Engineer: The target is tRNA lysidine(34) synthetase TilS from an unclassified Chromobacterium, possibly just one domain of it.

Target sequence: PAAVPLAALDPTAECLVEEWGGVLSWEWRPRGLPAALLAQGLLLCPRQGGERLASAVGRKPVKNFLQEAGIAPPLRERWPLLCDAGGRLLALPGVAVDADLAAGPGWWPCWRPLPASSG

Starting nanobody, numbered sequentially along the chain: QVQLQESGGGLVQPGGSLRLSCSASGSISSFLVMGWYRQALGKQRELVANIFLDGSTFYIDSVKGRFTISRDNAKNMVYLQMNSLKPEDTAVYFCNAVRYNDDGKPGIVTYWGQGTQVTVSS

Here is the predicted structure of the unmutated complex.
Amino acid sequence: PAAVPLAALDPTAECLVEEWGGVLSWEWRPRGLPAALLAQGLLLCPRQGGERLASAVGRKPVKNFLQEAGIAPPLRERWPLLCDAGGRLLALPGVAVDADLAAGPGWWPCWRPLPASSG
Amino acid sequence: QVQLQESGGGLVQPGGSLRLSCSASGSISSFLVMGWYRQALGKQRELVANIFLDGSTFYIDSVKGRFTISRDNAKNMVYLQMNSLKPEDTAVYFCNAVRYNDDGKPGIVTYWGQGTQVTVSS
């Protein structure tokens, strides 16, 4: 699916992202994205290949994060990326937040894929 | 190939005003979001303001009420009106823009300008 701008996010509410067939939501956690970053507006982006995200032990491919989190293989290709308005990768919703960006308490993104509807 | 070019920087006294402009060369559709970032000597690049295609804007606290971002989608231009300038606004200002990938692959494409110097000094 195409990238989706998220210009008016309310982290206290669920956001249905119909183009992606899923619901984006947020939890307040000891390591999360600062509210100022959400206020800037975000982009929900498809994977293009080769993306990497910071972990405690260095930068790892996005594929590794998805495998380690137990994301089922059919879902991995279509798992959304969360980027800031300038195109910087911030998080894999439900899976990981960039360790370099999550310096303190903040908002942690969650992703709930929805079942296909029978139309 | 899309290129971003900033203009309008310069030397100005405290309390003065400048208007930065950024033009996108090349034949492309509208950008999802355009913005201005700045980098002061010895500092990391920071967001100043951005504006989405639907007109939604964001400003960092230190510039709210003094700076105004706007865009002209027909001309692929973004502007930053900077009023009541302070010495701490001294920096190289960079234009940024993000669009859909148009080569048949999913994703976004991100562009940065070369930067324009703004110096606020008496």

Analyst: Every structure and binding outcome here is predicted from a model of the interface, and none is measured.

Engineer: The first round is F52L+S56E+I108M. Does the variant gain or lose affinity?

Analyst: It loses a great deal of predicted affinity, so the starting design stays. In the binder's CDR2, F52 rests against target P5, A7 and G41, while S56 only grazes A7. In CDR3, I108 lies against target C45 and hydrogen-bonds to Q48 through its backbone. The variant has no reliable pose, so its contacts are unknown. It removes an aromatic ring, adds a charge and swaps a branched side chain for a flexible one, and any of these could be responsible.

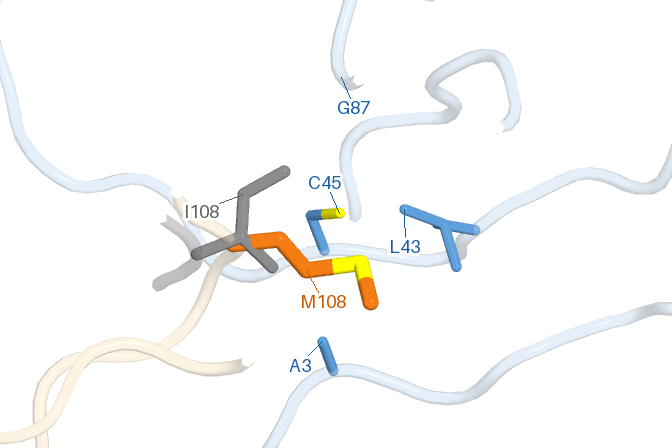
I108M near target L43 and C45, overlaid on the earlier pose, with the old side chain gray, the new one orange and target residues blue. Here and below, any dashes link polar atoms that lie close in one sampled model; the text counts only contacts that most of the models share.

Engineer: Would F58I+N96D+G107D tighten or loosen the grip?

Analyst: Loosen it sharply, by prediction. Binder F58, in CDR2, covers target A39 and Q40 in a short helix. In CDR3, N96 brushes target A85 and G86, and G107 brushes P46 and Q48. The variant finds no dependable placement. Losing the ring or bringing two negative charges to the interface's edge might hurt, but this round cannot separate them.

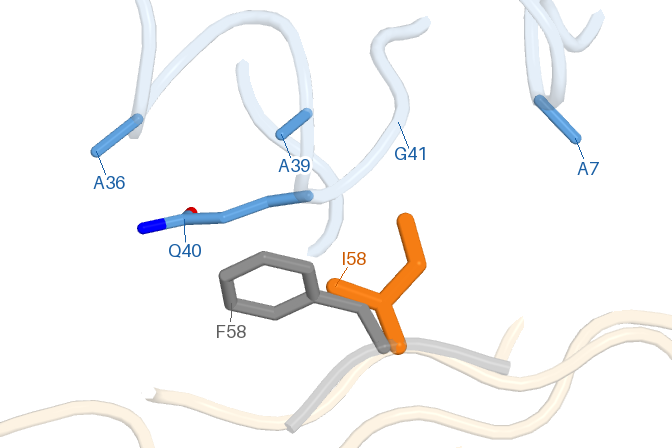
F58I near target A39 and Q40, overlaid on the earlier pose.

Engineer: Would N50S bind less well than the best design so far?

Analyst: Yes, far less well in the model. Binder N50, in CDR2, hydrogen-bonds to the backbone of target Q40, and with serine there is no convincing complex. Serine is polar too, but shorter, so it probably cannot reach that backbone.

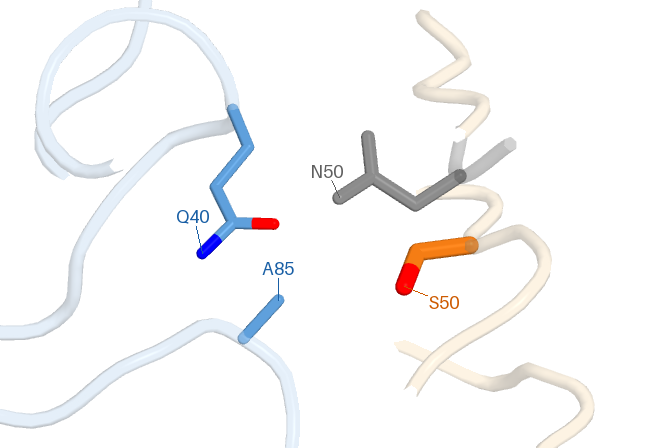
N50S with target Q40 and A85.

Engineer: Is F58M a stronger binder?

Analyst: No, it is predicted to be much weaker, with no trustworthy pose. Methionine keeps the hydrophobic character but gives up the flat, rigid face that binder F58 lays over target A39 and Q40. I infer that shape matters here, beyond greasiness.

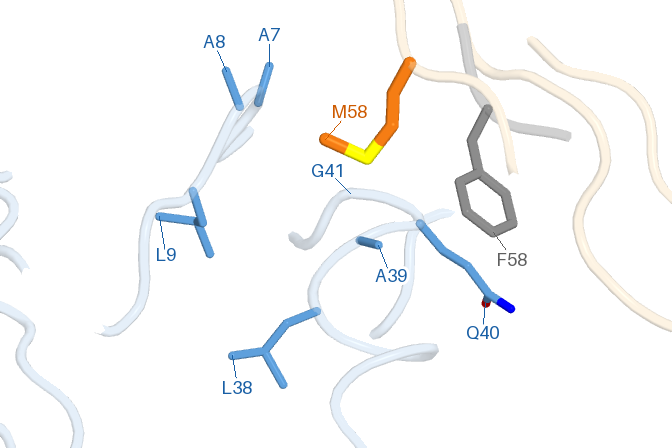
F58M beside target A39, Q40 and G41.

Engineer: Give a verdict on F52Y: tighter, looser or the same?

Analyst: Much looser, as computed. Binder F52 sits among target P5, A7 and G41, a largely nonpolar patch, and the tyrosine variant has no credible pose. Only a hydroxyl is added. It may crowd the ring's tip or be buried without a hydrogen-bond partner.

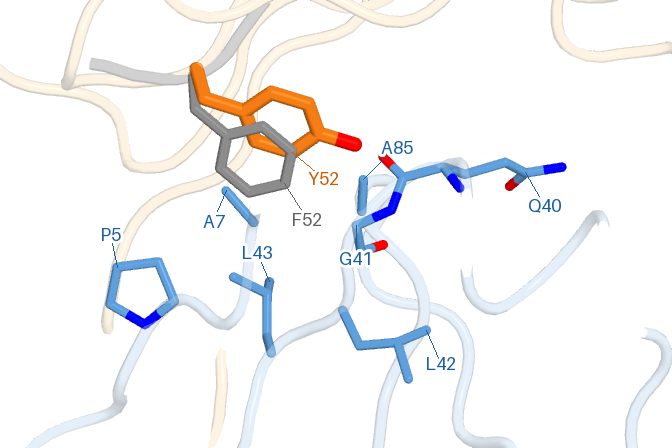
F52Y among target P5, A7 and G41, overlaid on the earlier pose.

Engineer: Does V98N bind less or more avidly?

Analyst: Far less avidly, the prediction says. Binder V98, in CDR3, nestles against target L43 and G86, and the asparagine variant fails to settle into a clear pose. An amide of similar size must shed water to sit against leucine, probably with little in return. The starting design is still the best so far.

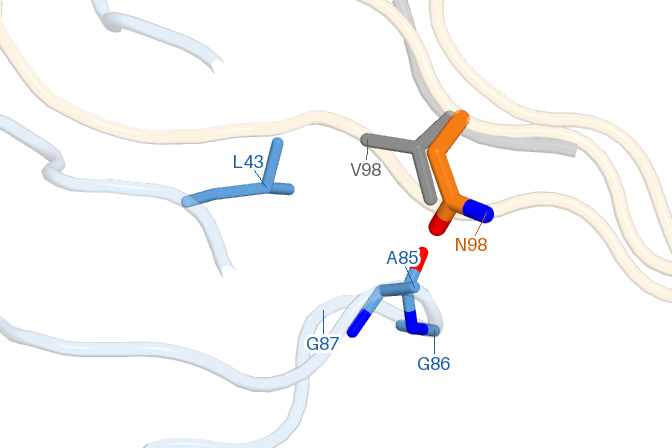
V98N near target L43 and G86, overlaid on the earlier pose.

Engineer: Does P106R gain or lose affinity?

Analyst: It gains predicted affinity, and R106 is carried forward. Binder P106, in CDR3, lies against target P46 and makes a backbone hydrogen bond to Q48. R106 instead forms a backbone-to-backbone bond with target A3. Proline restricts the chain and lacks a backbone NH, so replacing it may let the loop sit more comfortably. Nothing in the contacts credits arginine's charge.

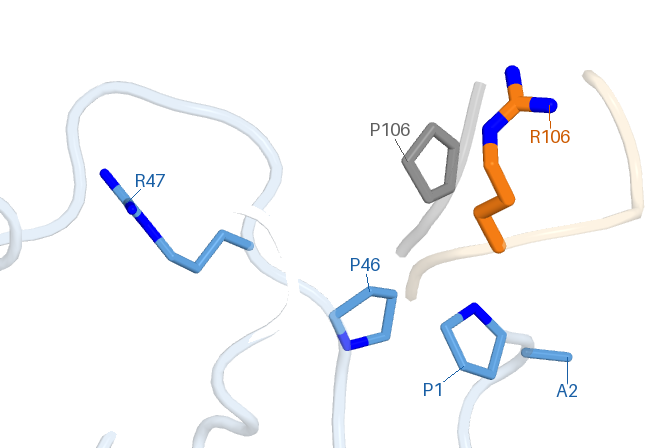
P106R with target P1, A2, P46 and R47.

Engineer: Would R106K tighten or loosen the grip?

Analyst: Neither, likely: modelled binding is about the same, and R106 stays. Binder K106 has no lasting contact with the target, so the bond to target A3 appears dispensable. That fits a benefit from removing proline, though both replacements are long and positive, and I cannot exclude a role for that.

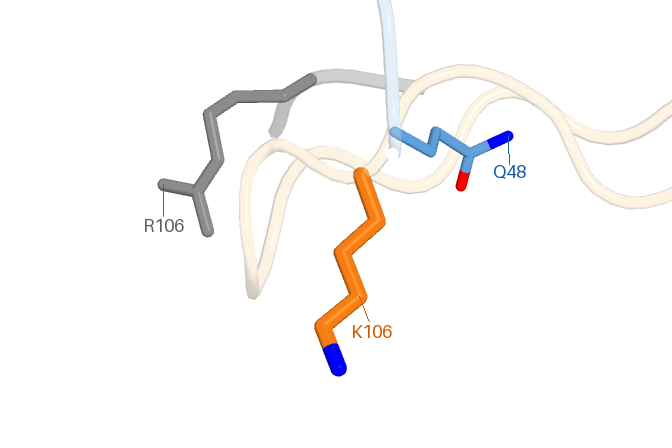
R106K near target Q48, with the old binder overlaid on the new pose.

Engineer: Would V33L+Y100W+G107V bind less well than the best design so far?

Analyst: Yes, it is expected to bind far less well. Binder V33, in CDR1, touches target A85. Y100, in CDR3, leans on target A3 and hydrogen-bonds to its backbone, while G107 skims P46 and Q48. All three grow, and no reliable pose remains. Crowding is plausible, as is losing glycine's flexibility, but no single substitution can be blamed.

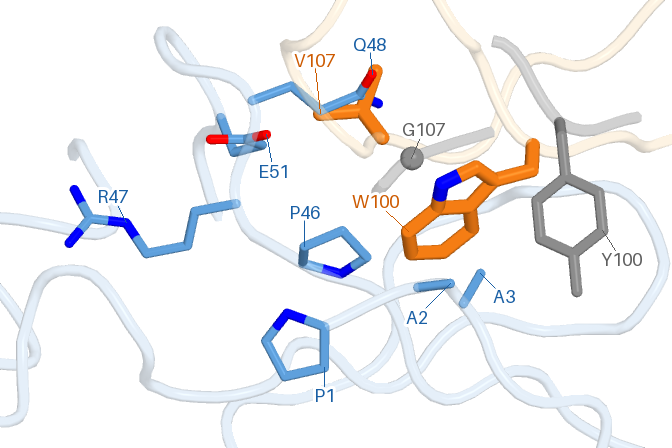
Y100W and G107V near target A3, P46 and Q48, overlaid on the earlier pose.

Engineer: Is V33M a stronger binder?

Analyst: No, the model makes it much weaker and cannot place it with confidence. Compact binder V33 fits against target A85, and methionine probably needs more room than that spot offers. The same could apply to leucine in the previous round.

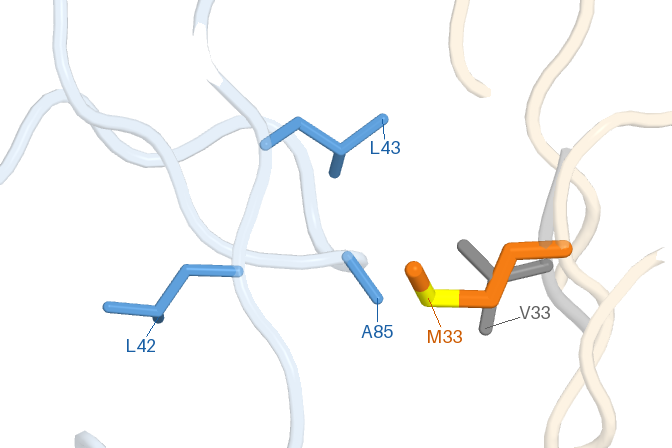
V33M with target L42, L43 and A85.

Engineer: What is the verdict on V98Y+K105N+G107A?

Analyst: Far looser, by prediction, and without a dependable pose. Binder V98 fits against target L43 and G86, where tyrosine may be too large. Its CDR3 neighbors make only glancing contact, K105 with target P1 and A2, and G107 with P46 and Q48. Every variant replacing G107 has fared badly, but always with other substitutions, so its role is unresolved.

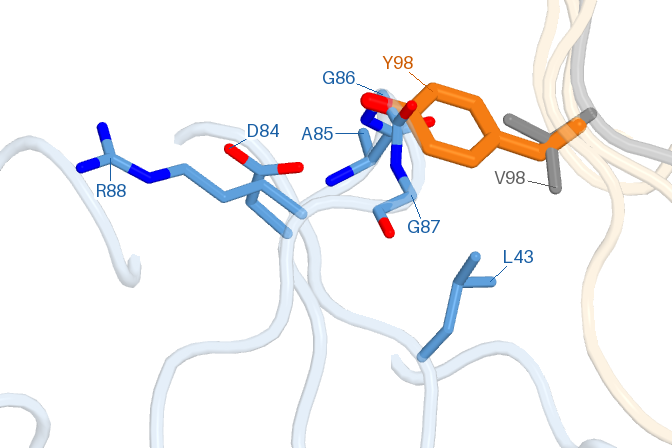
V98Y near target L43, A85 and G86, overlaid on the earlier pose.

Engineer: Does F52W bind less or more avidly?

Analyst: More avidly in the model, so W52 joins R106 in the best design so far. Binder F52 touches target P5, A7, G41 and A85 at this stage. W52 lets go of A7, keeps the others, reaches L42 and L43, and hydrogen-bonds to the backbone of Q40.

Engineer: Why would tryptophan suit a place where tyrosine does not?

Analyst: Probably geometry. Its fused rings spread over more nonpolar surface, and its ring NH can donate to a backbone carbonyl. Tyrosine's polar group projects from the tip, where it may find no partner.

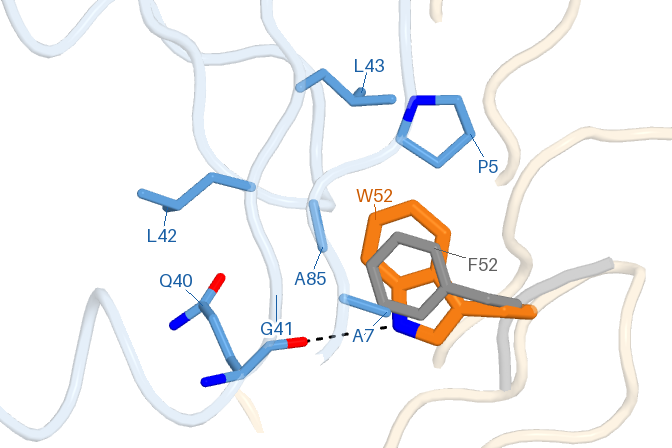
F52W among target P5, Q40, G41, L42, L43 and A85.

Engineer: Does N101I gain or lose affinity?

Analyst: It loses predicted affinity, so N101 stays. In CDR3, binder N101 hydrogen-bonds to target Q48, whereas isoleucine makes no persistent contact. The bonds from binder Y37 to the backbone of target G86, and from Y100 to that of A3, also disappear. Binder L32 gains contact with target L43, and Y100 with A2 and P46, but that packing apparently does not repay the lost hydrogen bonds.

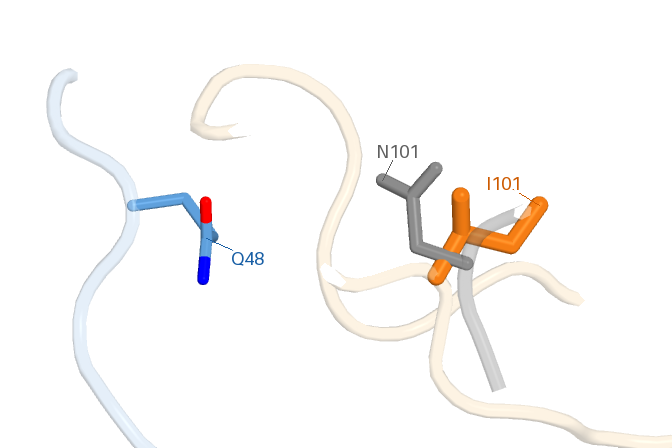
N101I with target Q48.

Engineer: Would N50G tighten or loosen the grip?

Analyst: Loosen it greatly, as modelled, leaving no convincing pose. Glycine has no side chain to replace binder N50's bond to the backbone of target Q40. Together with serine, it suggests that this position needs asparagine's reach and hydrogen bonding.

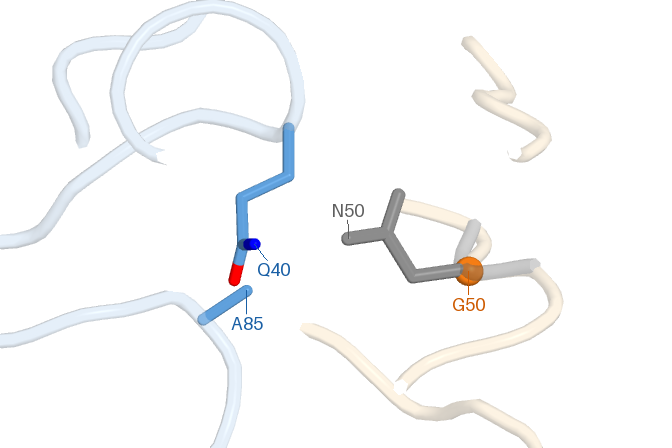
N50G near target Q40 and A85, overlaid on the earlier pose.

Engineer: Would L32Y+F58W+V98A bind less well than the best design so far?

Analyst: Yes, far less well by prediction, and the pose shifts. In CDR1, binder L32 only grazes target L43, while Y32 presses against it and bonds to the backbone of A85. W58 covers target A39 and Q40 as F58 does. A98 gives up valine's contact with target G86 and merely brushes A85. Meanwhile, binder Y37, Y100 and N101 lose their hydrogen bonds to target G86, A3 and Q48, respectively. The shift seems to cost more than the new contacts return, though I cannot say which substitution drives it.

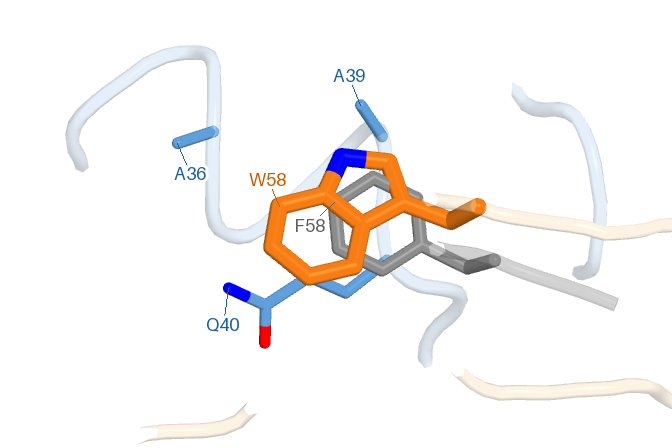
F58W with target A36, A39 and Q40.

Engineer: Is L53I+S56N+Y100R a stronger binder?

Analyst: Yes, it is predicted to be stronger, and all three are kept. In CDR2, binder L53 and S56 have no stable contact beforehand, whereas I53 grazes target P5 and N56 rests on A7. R100 preserves tyrosine's packing against target A3 and the bond to its backbone, so a ring seems unnecessary there. Binder L32 also settles onto target P5 and L43, and V98 regains L43, although N101 loses its bond to Q48. Broader packing may explain the gain, but no substitution earns the credit alone.

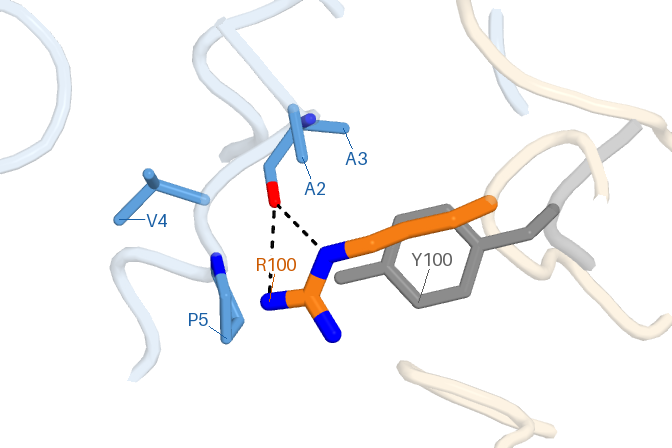
Y100R beside target A2, A3, V4 and P5.

Engineer: Which design is the best overall?

Analyst: The one carrying F52W+L53I+S56N+Y100R+P106R. Its predicted binding is far better than the starting design's, and its modelled interface is confident.

Final sequence: QVQLQESGGGLVQPGGSLRLSCSASGSISSFLVMGWYRQALGKQRELVANIWIDGNTFYIDSVKGRFTISRDNAKNMVYLQMNSLKPEDTAVYFCNAVRRNDDGKRGIVTYWGQGTQVTVSS

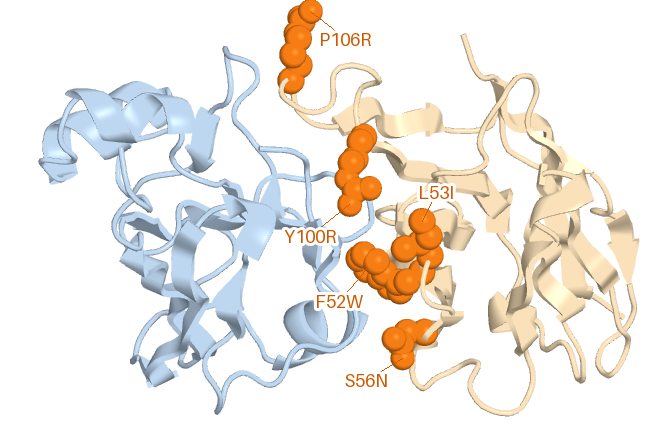
The whole final complex, with the target pale blue, the binder pale orange and side chains that differ from the start as orange spheres.

Engineer: What does this target want from a binder?

Analyst: The predictions favor close nonpolar packing, anchored by hydrogen bonds to the target's backbone. Binder W52 is central, spanning target P5, A7, G41 to L43 and A85 while bonding to Q40. Around target Q40, they favor asparagine at binder position 50 and phenylalanine at 58, with framework L47 alongside. Compact valines suit binder positions 33 and 98, facing target A85, and L43 and G86, respectively. Binder L32 and N56 extend the packing, and framework Y37 bonds to the backbone of target G86.

In CDR3, they favor a side chain at 100 that reaches the backbone of target A3, and arginine or lysine over proline at 106. In the final model, the backbones of binder R106 and I108 hold target Q48, with I108 against C45.

They argue against shortening binder N50, or using tyrosine at 52, methionine at 33 or 58, asparagine at 98 or isoleucine at 101. Replacing G107 warrants caution, though it is never tested alone.